The surface that this binder covers is built from helices and loops, and it mixes tyrosines and aliphatic side chains with several arginines. It belongs to a tRNA/rRNA methyltransferase SpoU type domain-containing protein from unclassified Candidatus Saccharibacteria.

Target sequence: MLYNRLVKKLRLIIHNVRSTYNVGSLLRTSDGLGVEKVYMTGYTPYPQVKNDRRLPHLQQSISRRIHKTALGAEDTVVCEHQPDIKILISKLQKSGFQVVALEQTAQAKNIIDFKLNNDTALIVGEEISGLEPEIVAMTDWQLEIPMLGQKESFNVAVAAAIALYHLRYK

The starting design is a minibinder of 71 residues: KLKLTDDQKAIFYFLADEDKEENGGGDDDFFFFDPDDLDSVDDILDLAEKAKNPELKEFFYEFLEEIRRNQ

The predicted pose of the binder on its target:
Amino acid sequence: MLYNRLVKKLRLIIHNVRSTYNVGSLLRTSDGLGVEKVYMTGYTPYPQVKNDRRLPHLQQSISRRIHKTALGAEDTVVCEHQPDIKILISKLQKSGFQVVALEQTAQAKNIIDFKLNNDTALIVGEEISGLEPEIVAMTDWQLEIPMLGQKESFNVAVAAAIALYHLRYK
Amino acid sequence: KLKLTDDQKAIFYFLADEDKEENGGGDDDFFFFDPDDLDSVDDILDLAEKAKNPELKEFFYEFLEEIRRNQ
Repeated sequence: MLYNRLVKKLRLIIHNVRSTYNVGSLLRTSDGLGVEKVYMTGYTPYPQVKNDRRLPHLQQSISRRIHKTALGAEDTVVCEHQPDIKILISKLQKSGFQVVALEQTAQAKNIIDFKLNNDTALIVGEEISGLEPEIVAMTDWQLEIPMLGQKESFNVAVAAAIALYHLRYK
Repeated sequence: KLKLTDDQKAIFYFLADEDKEENGGGDDDFFFFDPDDLDSVDDILDLAEKAKNPELKEFFYEFLEEIRRNQ
């Protein structure tokens, strides 16, 4: 039961997230929930990598800011910078992952009704605009967290934590 | 239209956010700015003038120089 859930792989794709604080929070949640790999796509900030092409001052400052909320999770979670999300989605699908957008669409399933029965890569999007419709159209499923109050959405890191917890344990 | 690359957007958003964090309310407006709405050199000059963070100002001036070199 719990053992079977740990054999299904979870990956996270952080697409065009602007805030280093959100990236660090997403990494900390990923460590806690056993996300095996996290991808930073588009213009999402990412920790220092080998042969980093970014200016040394900027890569160091970005890593320091991510650390403020990641608290070391950036070193325990396997991270990869993948600039082109479309290539990444195609690669994951060919390798047997279902790719799932966390986004409110007409076709979205309520997260409570979704069962983790395959290896899954979850995409979270930009803080203001969410995911581009073109990217959503490439995904196998869309999941939503129904909003019962006056707010129309959660912060991206909060939404991802709710979704990843559900996928990991429910 | 003048467009930032994803690498340039990453730098822009980081510098705008860092200025807010370290200077107590610096360039908040840049977090909501749409970099795909840059129509002219004058737009970029306006942004450079608005930026309080010297690194953000330098970012915009380097972007202008890149445009000039590619003409």

Every structure and binding effect described here is computed rather than measured.

At the start, the binder's first helix supplies most of the interface. Its Asp6, Lys9, Ala10 and Tyr13 gather around target Tyr43, while its Ile11 and Phe14 meet the target helix bearing Leu58. Each candidate makes substitutions in the running best binder, initially the starting design, and is compared with it.

The first candidate changes alanine 10 to glutamate and glutamate 22 to aspartate, both in the first helix. Ala10 rests against target Tyr43, and Glu22 has no steady partner. The candidate is predicted to bind far more weakly, and no reliable bound arrangement emerges. Burying a charge in the alanine's place may be costly, although the two effects cannot be separated.

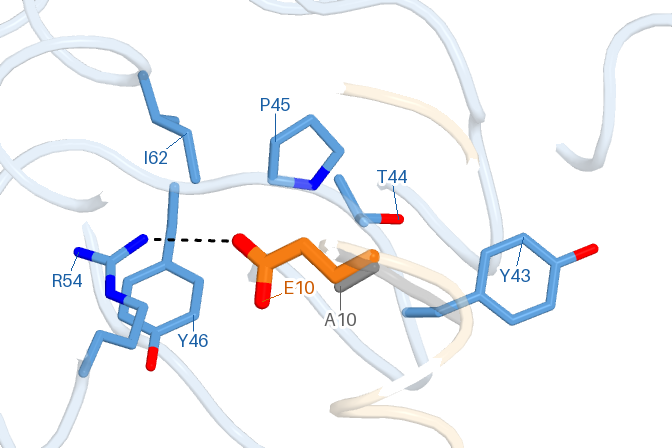
Alanine 10 to glutamate near target Tyr43, Tyr46 and Arg54, with the old side chain gray, the new one orange and target residues blue. In every panel, a dashed line is a polar contact in that particular model; the text counts only contacts that most of the models share.

Next come aspartate 6 to phenylalanine and phenylalanine 31 to isoleucine. Asp6 touches target Gly42 and Tyr43; Phe31, in a loop, lies against target Arg18 and forms a backbone hydrogen bond with it. The predicted effect is strongly negative, leaving the binder's placement uncertain. A ring may crowd position 6, or isoleucine may be a poor substitute for an aromatic face beside arginine.

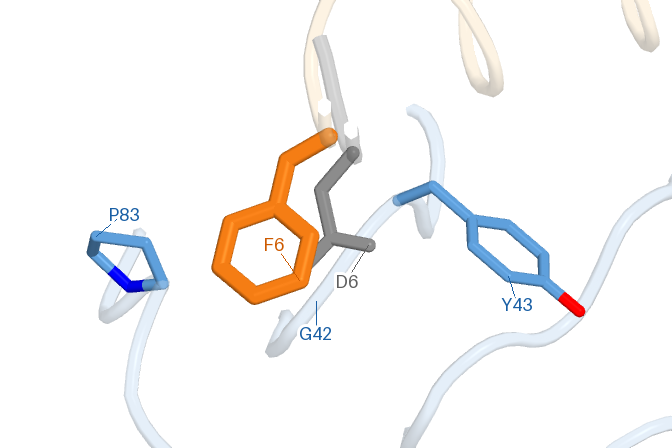
Aspartate 6 to phenylalanine beside target Gly42, Tyr43 and Pro83.

Asparagine 23 to leucine, in the first helix, is paired with glycine 26 to threonine, in a loop. Neither original residue steadily touches the target. Predicted binding is essentially unchanged, and the starting design is kept. The new side chains also stay off the interface, which probably explains the tolerance.

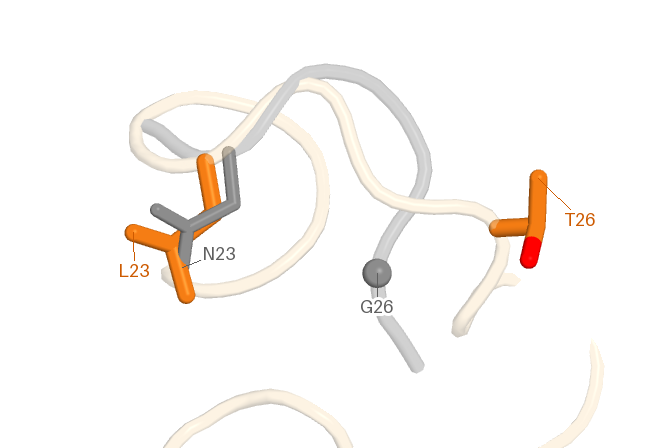
Asparagine 23 to leucine and glycine 26 to threonine, with no target residue close enough to draw.

Another candidate changes alanine 10 to glycine, beside target Tyr43, and glutamate 55 to lysine, in the third helix, where Glu55 hydrogen-bonds to target His57. This is predicted to diminish binding, and the new contacts cannot be assigned with confidence. Glycine removes a packing methyl group and tends to loosen helices, while lysine reverses a charge facing an arginine-rich surface. Either could contribute.

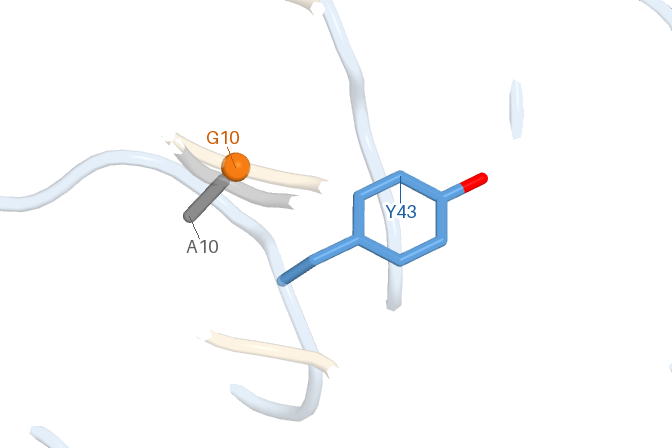
Alanine 10 to glycine next to target Tyr43.

Within the first helix, lysine 9 to serine accompanies glutamate 22 to leucine. Lys9 leans on target Tyr43, whereas Glu22 makes no lasting contact. The predicted effect is negative, with no dependable model of the complex. Serine may be too short to cover the tyrosine ring as the hydrocarbon stem of lysine can.

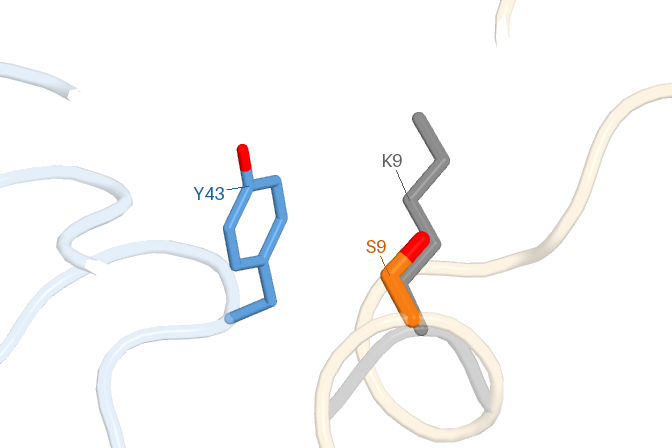
Lysine 9 to serine next to target Tyr43.

Aspartate 6 to asparagine and phenylalanine 31 to lysine revisit the contacts with target Gly42 and Tyr43 and with target Arg18, respectively. The candidate is predicted to bind about as tightly as the running best and is not carried forward. Asn6, similar in shape to aspartate, keeps both contacts. Lys31 loses the packing against target Arg18 but retains the backbone hydrogen bond, suggesting that the ring is dispensable.

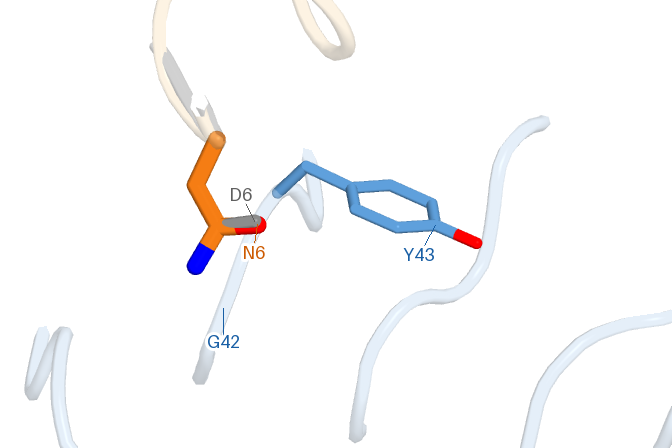
Aspartate 6 to asparagine beside target Gly42 and Tyr43.

The next pair is alanine 10 to tyrosine and glutamate 18 to aspartate. In the binder's first helix, Ala10 meets target Tyr43 and Glu18 only grazes target Arg65. Binding is predicted to weaken, and the binder finds no well-defined position. Tyrosine may not fit the alanine's space, though the shorter acid could also matter.

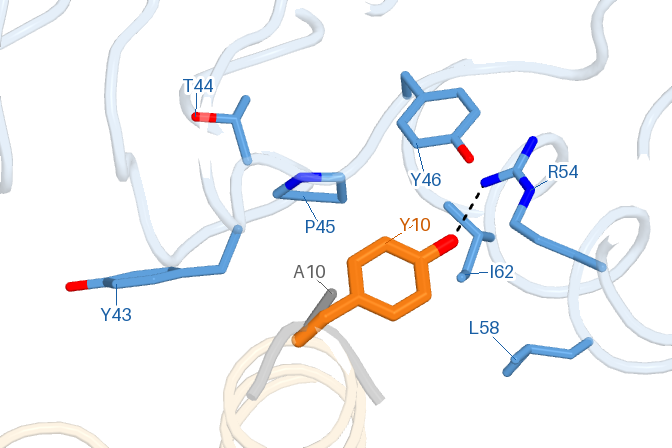
Alanine 10 to tyrosine among target Tyr43, Tyr46, Arg54, Leu58 and Ile62.

Now consider glutamate 21 to tryptophan with phenylalanine 33 to aspartate. Binder Glu21, in the first helix, hydrogen-bonds to target Tyr21, and the binder's loop residue Phe33 brushes target Arg18. The pair is predicted to diminish binding sharply. Without a trustworthy bound structure the cause is open: tryptophan trades a carboxylate for bulk, and aspartate might unsettle the binder's own packing.

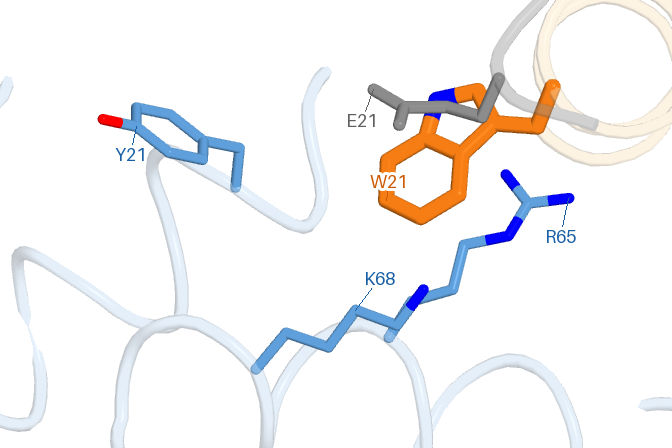
Glutamate 21 to tryptophan near target Tyr21, Arg65 and Lys68.

Aspartate 6 to threonine and glutamate 55 to aspartate alter the residue against target Gly42 and Tyr43 and the one bonded to target His57. This candidate is predicted to bind more weakly. Thr6 keeps its neighbors, but Asp55 has no steady contact, plausibly because it is one methylene shorter. Elsewhere, binder Phe31 loses its backbone bond to target Arg18, and binder Phe32 leaves target Ile128.

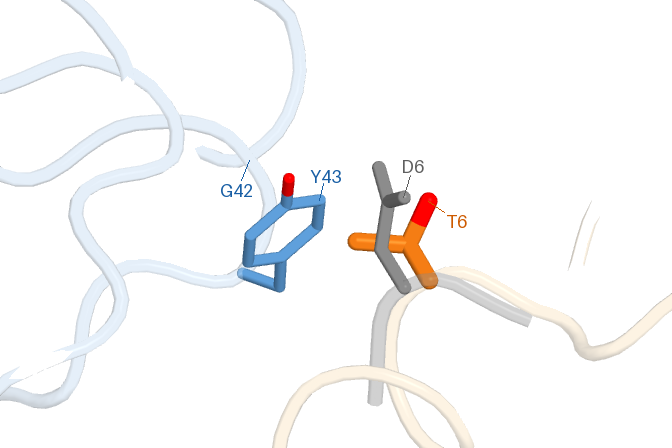
Aspartate 6 to threonine beside target Gly42 and Tyr43.

Adjacent first-helix residues change in tyrosine 13 to asparagine and phenylalanine 14 to valine. Tyr13 lies against target Arg18 and Tyr43 and hydrogen-bonds to the arginine; Phe14 contacts target Thr20, Leu58, Ser61, Ile62 and Arg65. The predicted effect is large and negative, and no convincing complex forms. The smaller side chains probably cannot cover the surface that the rings do.

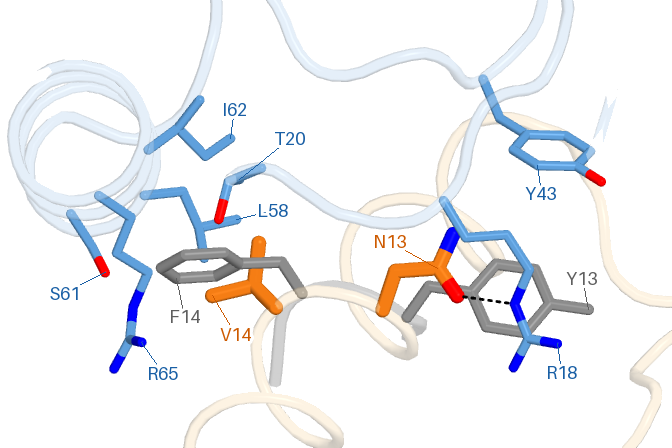
Tyrosine 13 to asparagine and phenylalanine 14 to valine near target Arg18, Tyr43, Ile62 and Arg65.

Alanine 10 to tryptophan and glutamate 55 to leucine again replace partners of target Tyr43 and His57. The result is predicted to bind much more weakly, with its contacts unresolved. Leucine's side chain cannot hydrogen-bond, and tryptophan may be too large. Every replacement of Ala10 so far accompanies a loss, suggesting a snug fit for a methyl group, but each comes with a second substitution.

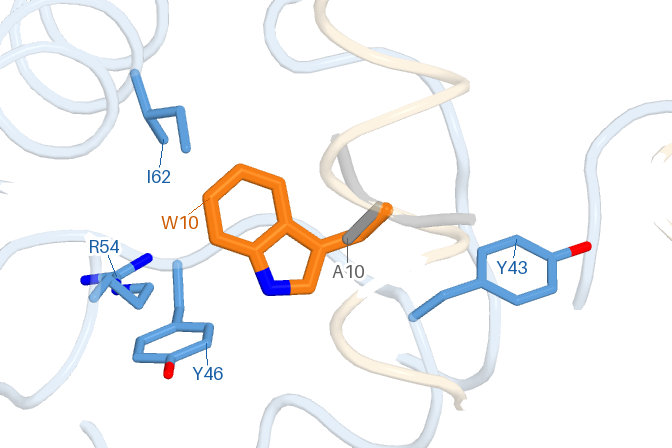
Alanine 10 to tryptophan among target Tyr43, Tyr46, Arg54 and Ile62.

Alanine 16 to arginine, in the first helix, comes with phenylalanine 59 to leucine, in the third. Neither old residue holds a steady target contact. The pair is predicted to boost binding and becomes the running best.

The binder shifts, and its Leu59 settles against target His57 and Leu58. Binder Asp7 and Glu62 gain hydrogen bonds to target Tyr46 and His57, respectively, and binder Glu18 meets target Arg65. In exchange, binder Phe14 leaves target Leu58, binder Phe31 releases target Arg18, and the new Arg16 sits near that arginine's like charge. Leucine may let the third helix seat better, outweighing these costs, but neither substitution is tested alone.

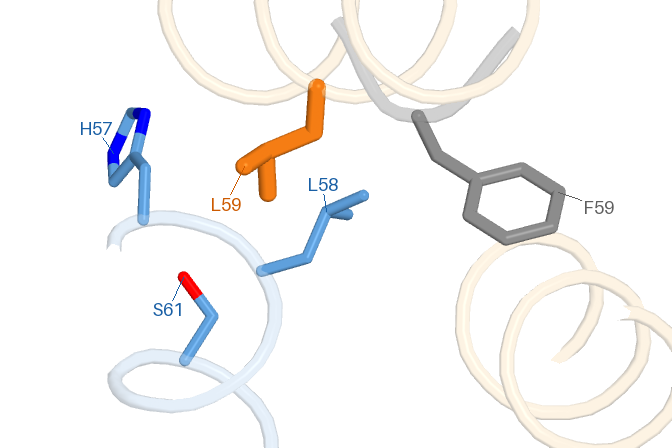
Phenylalanine 59 to leucine near target His57, Leu58 and Ser61, with the old binder laid onto the new pose.

On this background, the third helix receives phenylalanine 60 to tyrosine and glutamate 66 to aspartate. Phe60 has no regular target partner, while Glu66 touches target Leu55. The predicted effect is positive, and both substitutions are kept. Tyr60 remains off the interface and Asp66 still touches the same leucine, so the contacts do not explain the gain.

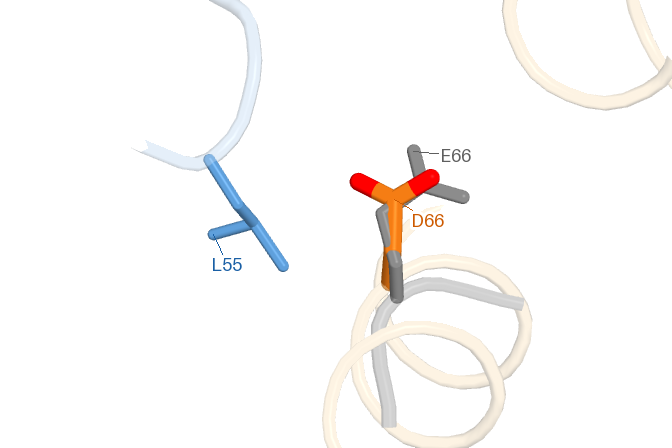
Glutamate 66 to aspartate beside target Leu55.

Asparagine 53 to aspartate, in a loop, and asparagine 70 to serine, in the third helix, involve residues without persistent target contacts. The candidate is predicted to bind more tightly and takes over as the running best. Neither new residue engages the target, but binder Arg16 is no longer close to target Arg18. Reduced repulsion may help, as may extra negative charge near a basic surface.

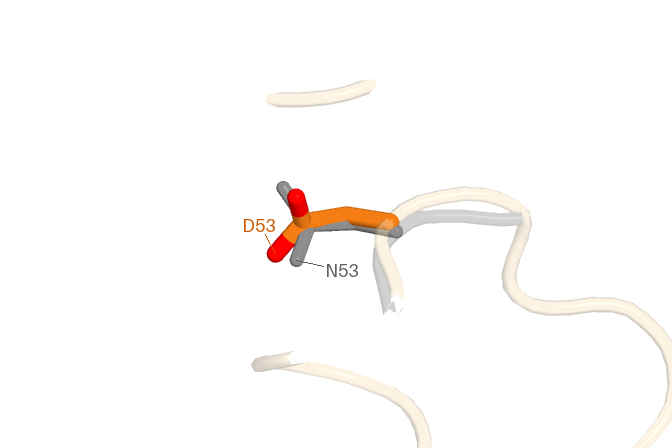
Asparagine 53 to aspartate, with no target residue close enough to draw.

Aspartate 6 to asparagine is then combined with aspartate 66 to glutamate. Asp6 contacts target Gly42 and Tyr43, and Asp66 contacts target Leu55. Together they are predicted to diminish binding, so the running best stands. Both positions keep their partners, but binder Arg16 again approaches target Arg18, and binder Asp7 loses its packing against target Tyr46. Since Asn6 is tolerated in an earlier pairing, the cause may be Glu66 or the changed background.

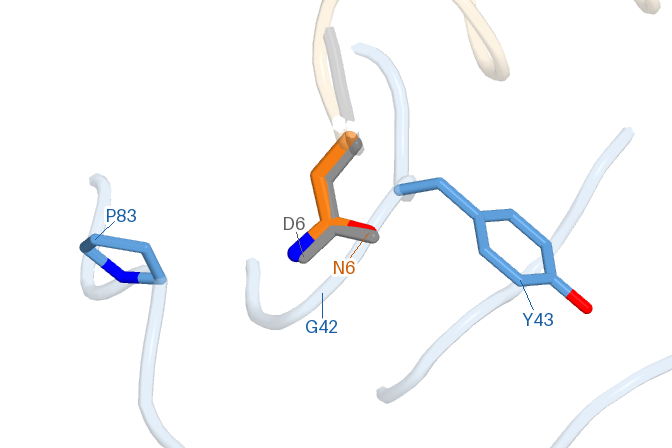
Aspartate 6 to asparagine near target Gly42, Tyr43 and Pro83.

The best design overall therefore carries Arg16, Asp53, Leu59, Tyr60, Asp66 and Ser70. It is predicted to bind far more tightly than the start, with a confidently modelled interface.

Final sequence: KLKLTDDQKAIFYFLRDEDKEENGGGDDDFFFFDPDDLDSVDDILDLAEKAKDPELKELYYEFLEDIRRSQ

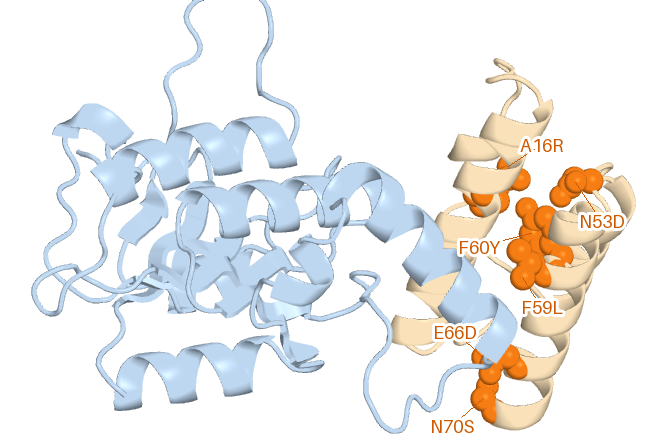
The final complex, with the target pale blue, the binder pale orange and side chains that differ from the start as orange spheres.

For this target, the predictions favor a first helix that fits closely around target Tyr43, with a compact polar residue at position 6, the long stem of Lys9 and a small Ala10. They also favor aromatic Tyr13 against target Arg18 and Tyr43, aliphatic Ile11 against target Leu58, and aromatic Phe14 against target Ser61, Ile62 and Arg65. From the third helix, hydrophobic Leu59 covers target His57 and Leu58.

Around this center, the favored binder residues are acidic. Glu18 and Glu21 form salt bridges with target Arg65, and Glu55 forms one with target Arg64. Asp7 hydrogen-bonds to target Tyr46, Glu58 and Glu62 meet target His57, and Asp66 touches target Leu55. With the caution that all substitutions come in pairs, the predictions argue against bulk at binder positions 6, 10 and 21, charge or glycine at 10, smaller side chains at 9, 13 and 14, and shortening, neutralizing or reversing the acid at 55.